User: How can a binder cover a helical surface where greasy side chains lie among charged ones? The target is a DUF4145 domain-containing protein from Lactobacillales, and the design is a 93-residue minibinder.

Target: MGLDEIAGVGYRKSIEFLIKSYVIREHPDKKDQVESMFLGNVIKDDLTDIPRVQSLAQAAVWIGNDETHFTRIHDDKDIRDMKSFLEAAALFISANLKADEAAEFTASPES

Starting binder: SDEDFEELKRLMDKLDDILEKFNEKSKDLEDIIKVILIVPDMIEAVEEAVEDGNVDDAIEELKEFLEDFEDALKDGPDNVVKFTKKRKRKNLQ

Predicted starting complex, target first:
């Protein structure tokens, strides 16, 4: 039990905040449900329409679980990979939001 | 030391509390993402400093980061976004 476990908790909290905030933004009617759900179920059930982010979030969660459990399942990945997957998820979501903005702009060409 | 690990755990719990408060005040996911992208670099810098034997310095830097984050949040989410821009220019080592 060491520093990687503490860092993993911090990264896990960050990805939970990111993913739940994204799903609630896309589906505001689900706010109370999503806030009470385990993150793994949110990833499984509420990211099916954005599978690249679903995969990134799931990978980060698996690494975080390995760092907090004595039984490692995915020993070819470590805390640095968890950080990278979290960052990629955040950047992918950011790019998708900007693309939506551009699509709305180009869908209204008249001035 | 055990005391240092307990302090690091306390500071990580404080980070979660501050992020939840930021989420309650902010409705702009783009600003949320900017904040989230700073946090992993701070955690990595703390981890590297502890591995280098600079644990007291790492704890002090994390405390300062969290205090600045919380203080910026009291003035509104826009100040937190400005805070994150300043932190991007400062290399934490």
């Amino acid at each position: 039990m060491g520093l990687d476990e503490i860092a993993g908790v911090g990264y896990r909290k960050s990805i939970e905040f990111l993913i739940k905030s994204y799903v609630i933004r896309e589906h505001p009617d689900k706010k109370d449900q999503v806030e009470s759900m385990f993150l793994g179920n949110v990833i499984k059930d509420d990211l099916t329409d954005i599978p690249r982010v679903q995969s990134l979030a799931q990978a980060a969660v698996w690494i975080g679980n390995d760092e907090t459990h004595f039984t490692r399942i995915h020993d070819d990945k470590d805390i640095r990979d968890m950080k990278s997957f979290l960052e990629a998820a955040a950047l992918f979501i950011s790019a998708n939001l900007k693309a939506d903005e551009a699509a709305e702009f180009t869908a209204s060409p008249e001035s | 030391s055990d005391e240092d690990f307990e302090e690091l755990k306390r500071l990580m719990d404080k980070l979660d509390d501050i992020l939840e408060k930021f989420n309650e005040k902010s409705k702009d996911l783009e600003d949320i993402i900017k904040v989230i992208l700073i946090v992993p670099d701070m955690i990595e810098a703390v981890e590297e400093a502890v591995e280098d034997g600079n644990v007291d310095d790492a704890i002090e830097e994390l405390k300062e980061f969290l205090e600045d984050f919380e203080d910026a949040l009291k003035d509104g989410p826009d100040n937190v976004v400005k805070f994150t821009k300043k932190r991007k220019r400062k290399n934490l080592q």

Advisor: It has to bury nonpolar surface while leaving charged groups access to water or a partner. This binder lays its first two helices across the site. All structures and binding changes here come from computation, not measurement.

User: What does the binder edit D16M do?

Advisor: Predicted affinity increases, and this variant becomes the current lead. In helix 1, Asp16 forms a salt bridge with target Lys13. Methionine gives that up but still lies against Lys13 and also reaches target Gly10. Covering the backbone that glycine leaves exposed may be worth more than the charge pair.

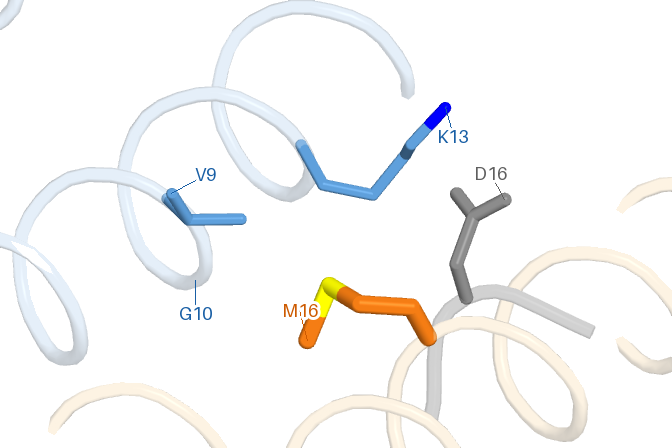
D16M beside target Val9, Gly10 and Lys13, with the old side chain gray, the new one orange and target residues blue. Only one of the repeated predictions is pictured each time, with dashes for its possible hydrogen bonds; some don't hold up in repeat predictions, and the text doesn't count them.

User: What about F22M+I36E?

Advisor: The pair is expected to hurt, so it is dropped. Binder Phe22 touches target Phe17, whereas methionine finds no lasting partner. In helix 2, Ile36 meets target Ser14, Phe17 and Leu86; glutamate keeps only Ser14, adding a hydrogen bond. Uncovering an aromatic ring and partly burying a charge could both be costly.

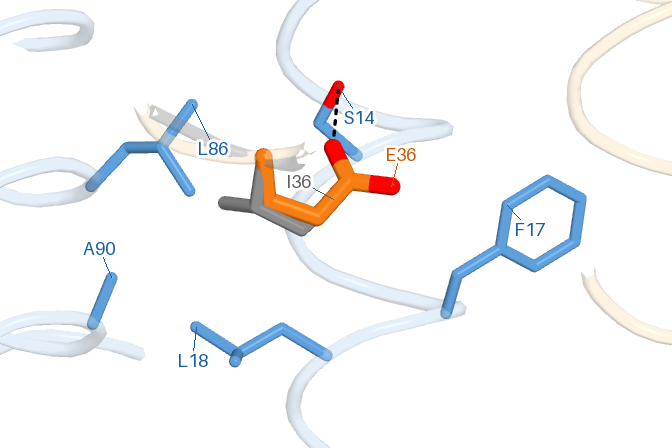
I36E with target Ser14, Phe17, Leu18, Leu86 and Ala90.

User: And I32Y?

Advisor: This variant is predicted to bind more weakly and is set aside. Binder Ile32, in helix 2, contacts target Phe17 and Ser21, but tyrosine retains only Phe17. Binder Phe22 and Ile36 also lose contacts, suggesting that the larger ring disturbs its neighbours.

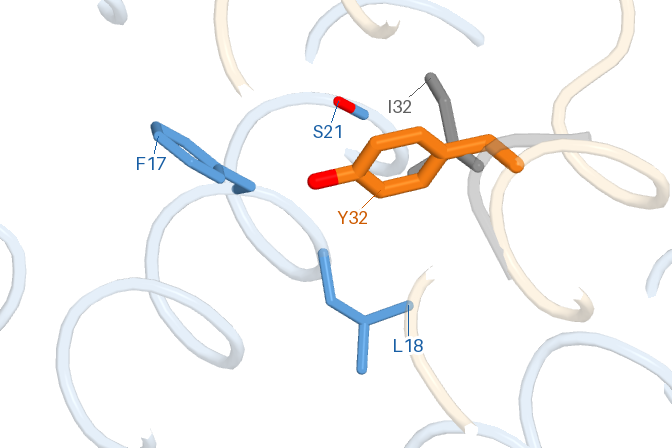
I32Y near target Phe17, Leu18 and Ser21.

User: How does M12K fare?

Advisor: Predicted binding is greatly reduced, so Met12 stays in helix 1. It rests on target Ile6, and lysine touches both Ile6 and Val9. The likely problem is a charge in nonpolar surroundings. Binder Met16 and Ile43 also lose their hold on target Gly10.

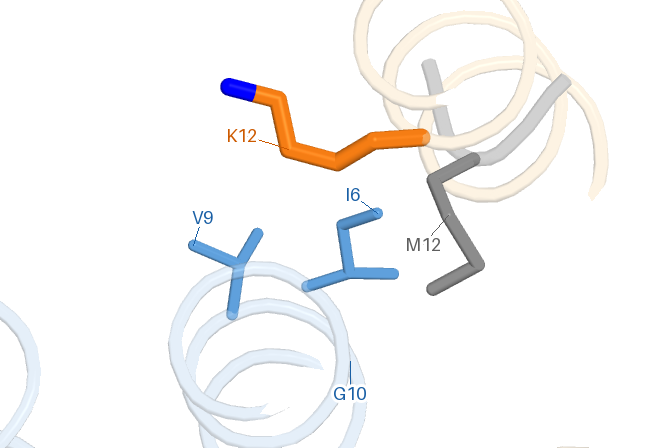
M12K with target Ile6, Val9 and Gly10.

User: What happens with F5L+E47Y?

Advisor: It is predicted to bind more tightly and becomes the current lead. Binder Phe5 has no stable contact in the previous lead, while leucine nestles against target Gly2, Leu3 and Ile6. Binder Glu47 touches target Leu3 but sits near the like-charged Asp4. Tyrosine keeps Leu3, hydrogen-bonds to Asp4 and adds target Ala7 and Ile79. Better packing and relief of repulsion are both plausible, and neither edit can be credited alone.

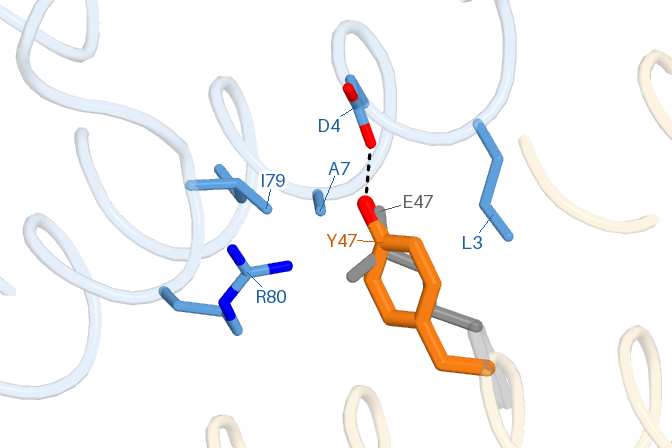
E47Y among target Leu3, Asp4, Ala7, Ile79 and Arg80.

User: And L19K+L29I+I43V?

Advisor: Predicted binding is essentially unchanged, and the current lead stands. Binder Leu19 leans on target Phe17; lysine instead hydrogen-bonds to target Ser14 and the Gly10 backbone. Binder Ile29 trades target Arg25 for Leu18, and the shorter Val43 keeps target Tyr11 but loses Ala7. The binder also shifts on the target, so gains and losses may cancel.

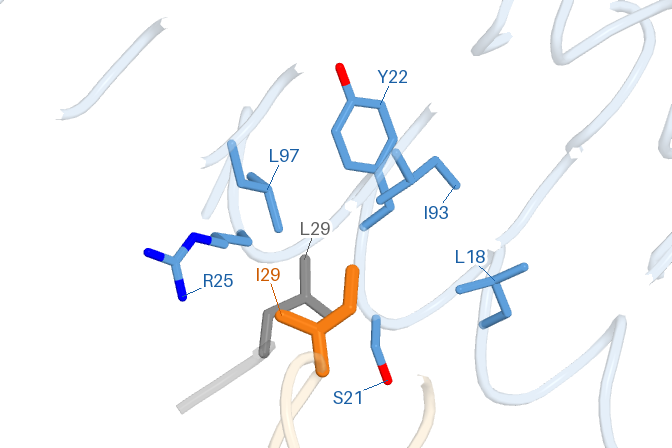
L29I with target Leu18, Ser21, Tyr22, Arg25, Ile93 and Leu97.

User: What does L29M+N79A do?

Advisor: Predicted affinity holds about level, and neither edit is kept. Like leucine, binder Met29 contacts target Ser21, Tyr22, Arg25 and Leu97, as suits a similar hydrophobic side chain. Binder position 79, in helix 4, has no persistent target contact either way.

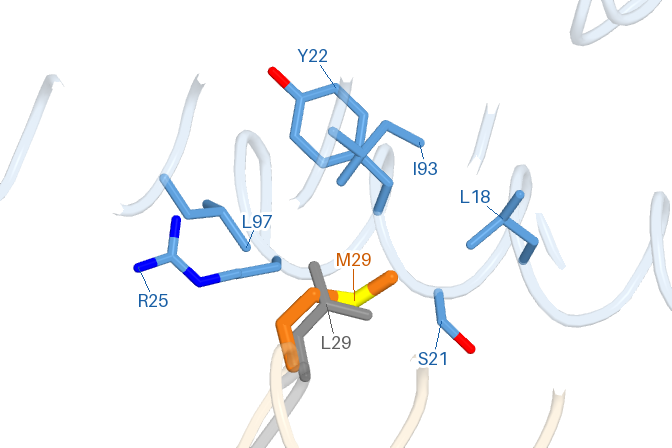
L29M against target Leu18, Ser21, Tyr22, Arg25, Ile93 and Leu97.

User: What about V50A?

Advisor: It is expected neither to help nor to hurt, so valine stays. Binder Val50, in helix 2, rests against target Leu3, which alanine only grazes. That contact apparently contributes little.

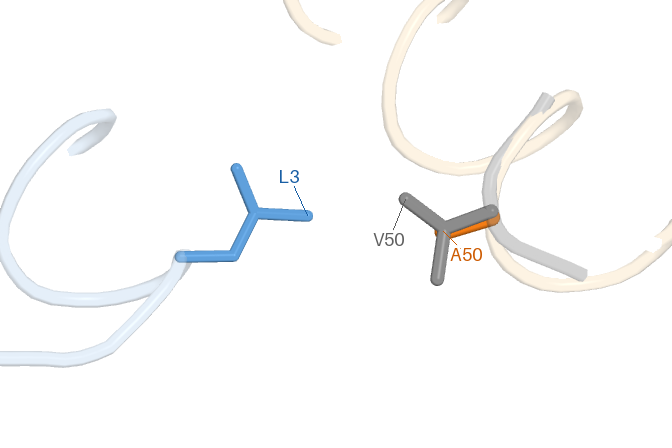
V50A beside target Leu3.

User: How does E20K+L37N+P40S fare?

Advisor: It is more likely to bind, by the model, and becomes the current lead. Binder Lys20 touches target Phe17 as glutamate does. Binder Leu37 covers target Glu87 and Ala90, while asparagine just brushes Ala90. Binder Ser40 keeps proline's contact with target Tyr11 but loses Lys83 and Glu87.

These thinner contacts do not explain the gain. Removing a proline may relax helix 2, and binder Asp41 gains a salt bridge with target Lys83, but the edits' effects cannot be separated.

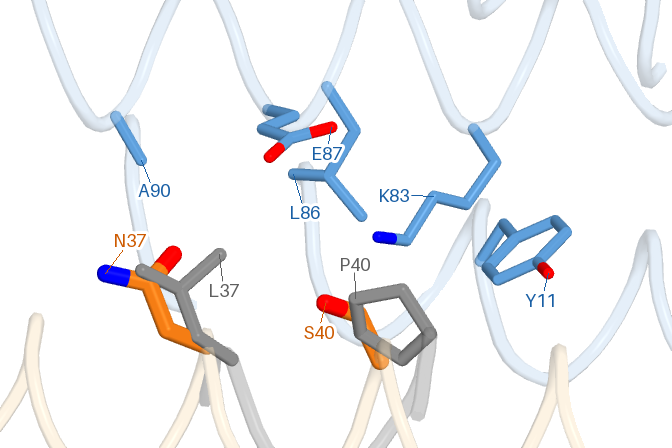
P40S and L37N with target Tyr11, Lys83, Leu86, Glu87 and Ala90.

User: And S40A?

Advisor: Predicted binding stays about the same, so serine remains. Binder Ala40 keeps target Tyr11 and adds Lys83. The serine hydroxyl seems dispensable, with either small side chain fitting.

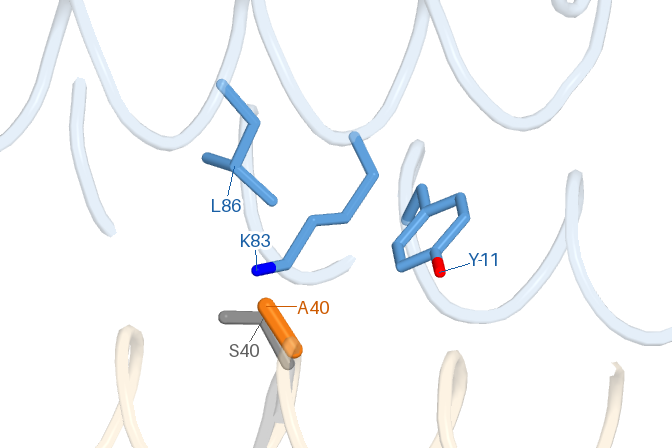
S40A near target Tyr11, Lys83 and Leu86.

User: What does E30K do?

Advisor: By the model, this variant is about as likely to bind, and it is not adopted. Binder Glu30, in helix 2, touches target Leu97 and lies near Glu101. Lysine replaces that repulsion with a salt bridge but loses Leu97. Water may screen these charges enough to make the exchange unimportant.

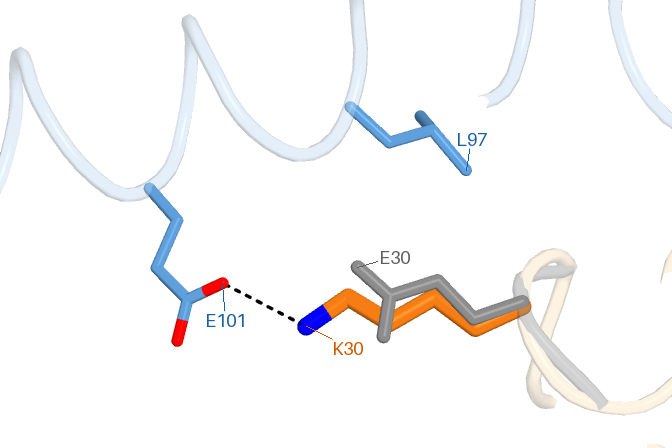
E30K with target Leu97 and Glu101.

User: What happens with L8A+L19G+N37W?

Advisor: Predicted affinity decreases sharply, and the edits are discarded. Binder position 8 only skims the target before and after. Binder Gly19 loses most of leucine's contact with target Phe17, and glycine may also loosen helix 1. Binder Trp37 reaches target Glu87, Ala90 and Leu91, far beyond asparagine's light touch, but that added surface either fails to compensate or is itself a burden.

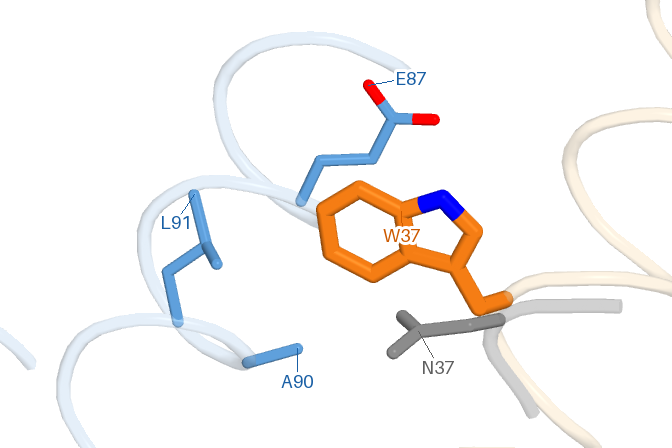
N37W beside target Glu87, Ala90 and Leu91.

User: And M12D?

Advisor: It is predicted to bind far more weakly, so methionine is retained. Binder Met12 spans target Ile6 and Gly10, while aspartate reaches only Ile6. Since lysine is also heavily penalized, this spot appears to need nonpolar character and to reject charge of either sign.

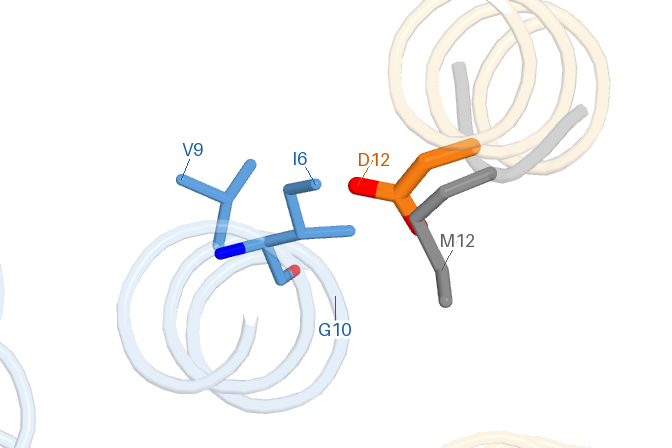
M12D near target Ile6, Val9 and Gly10.

User: What about M16S+L29F+Y47F?

Advisor: This combination is expected to hurt badly and is left behind. Binder Ser16 keeps target Lys13 but uncovers Gly10. Binder Phe29 adds target Leu18 and Ile93 to leucine's contacts, possibly with crowding. Binder Phe47 swaps target Leu3 for Ala7 and, lacking a hydroxyl, loses the hydrogen bond to Asp4. Any of these could contribute.

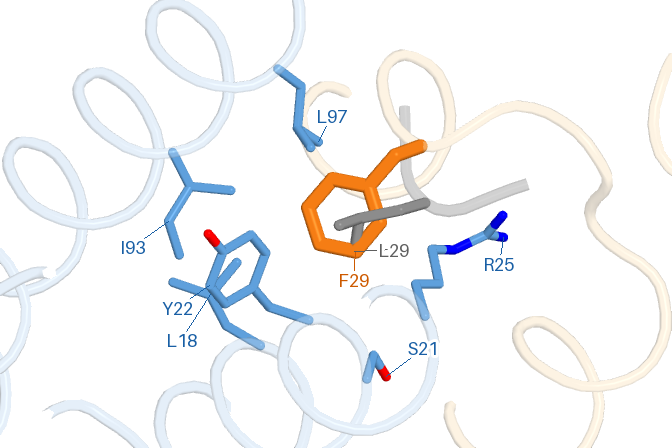
L29F among target Leu18, Ser21, Tyr22, Arg25, Ile93 and Leu97.

User: How does L29M+V50A+E60K fare?

Advisor: There is no clear change in predicted affinity, so the current lead holds. Binder Met29 again reproduces leucine's contacts, and Ala50 still reaches target Leu3. Binder position 60, in helix 3, has no regular target partner with either charge.

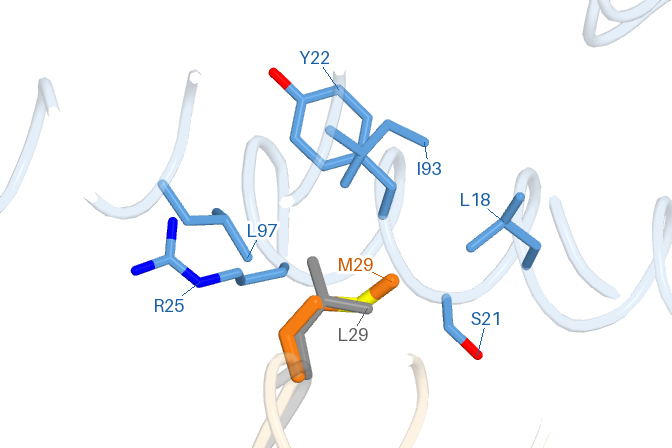
L29M with target Leu18, Ser21, Tyr22, Arg25, Ile93 and Leu97.

User: And S40E+E51M?

Advisor: The variant is less likely to bind, by the model, and is not kept. Binder Glu40 contacts target Leu86 in place of Tyr11, perhaps putting a charge where a small neutral group fits better. Binder Met51 touches target Leu3 but sacrifices glutamate's salt bridge with Arg80. Either change might account for the loss.

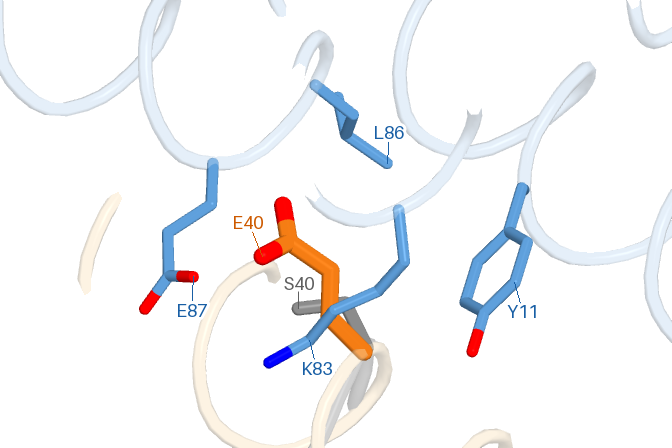
S40E beside target Tyr11, Lys83, Leu86 and Glu87.

User: What does K20Y+N23T+I43M do?

Advisor: Predicted binding is roughly unchanged, and the edits are not carried forward. Binder Tyr20 meets target Phe17 as lysine does. Binder Thr23 only brushes target Phe17 and Ser21, losing asparagine's hydrogen bond to the latter. Binder Met43 keeps target Gly10 and Tyr11 but leaves Ala7, which binder Tyr47 picks up, possibly in compensation.

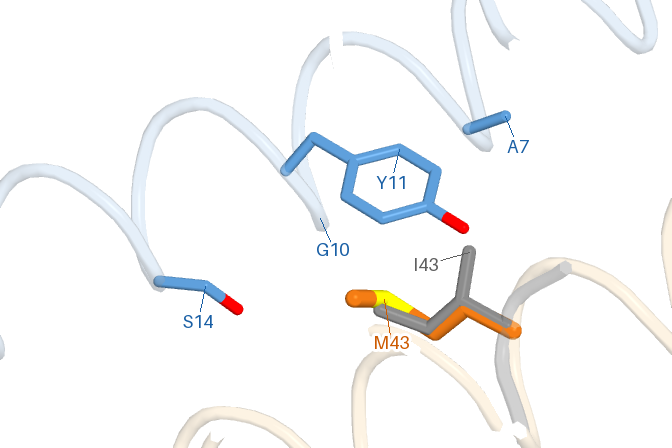
I43M with target Ala7, Gly10, Tyr11 and Ser14.

User: Which design is best overall?

Advisor: The current lead, carrying F5L+D16M+E20K+L37N+P40S+E47Y. It is predicted to bind far more tightly than the start, and its interface is modelled with confidence.

Final binder: SDEDLEELKRLMDKLMDILKKFNEKSKDLEDIIKVINIVSDMIEAVYEAVEDGNVDDAIEELKEFLEDFEDALKDGPDNVVKFTKKRKRKNLQ

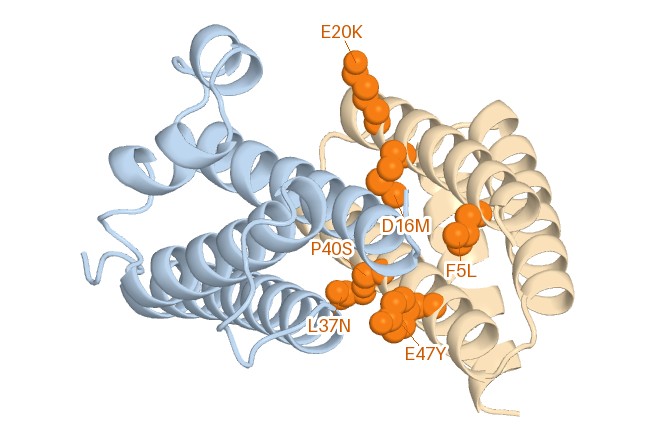
The final complex, with the target pale blue, the binder pale orange and side chains that differ from the start as orange spheres.

User: What does this target want from a binder?

Advisor: The predictions favor nonpolar cover over target Ile6 and Gly10. Methionines at binder positions 12 and 16 have the clearest support, from single edits. Nearby, binder Leu5 and Tyr47 are favored as a pair, both touching target Leu3, with the tyrosine hydrogen-bonding to Asp4.

Along helix 2, the favored design uses aliphatic side chains: leucine or methionine at 29, and isoleucines at 32 and 36 facing target Phe17, Leu18 and Ser21. Serine or alanine suits binder position 40, against target Tyr11. Acidic binder residues pair with target Arg80 and Lys83, though no variant isolates their value. Binder positions 30 and 50 appear more forgiving.

The predictions argue against charge at binder position 12 and tyrosine at 32. Less certainly, because the evidence comes from combined edits, they disfavor glutamate at 36 or 40 and very small residues at 16 or 19. Extra contacts or a new salt bridge do not by themselves raise predicted affinity; the side chain also has to suit the surface it covers.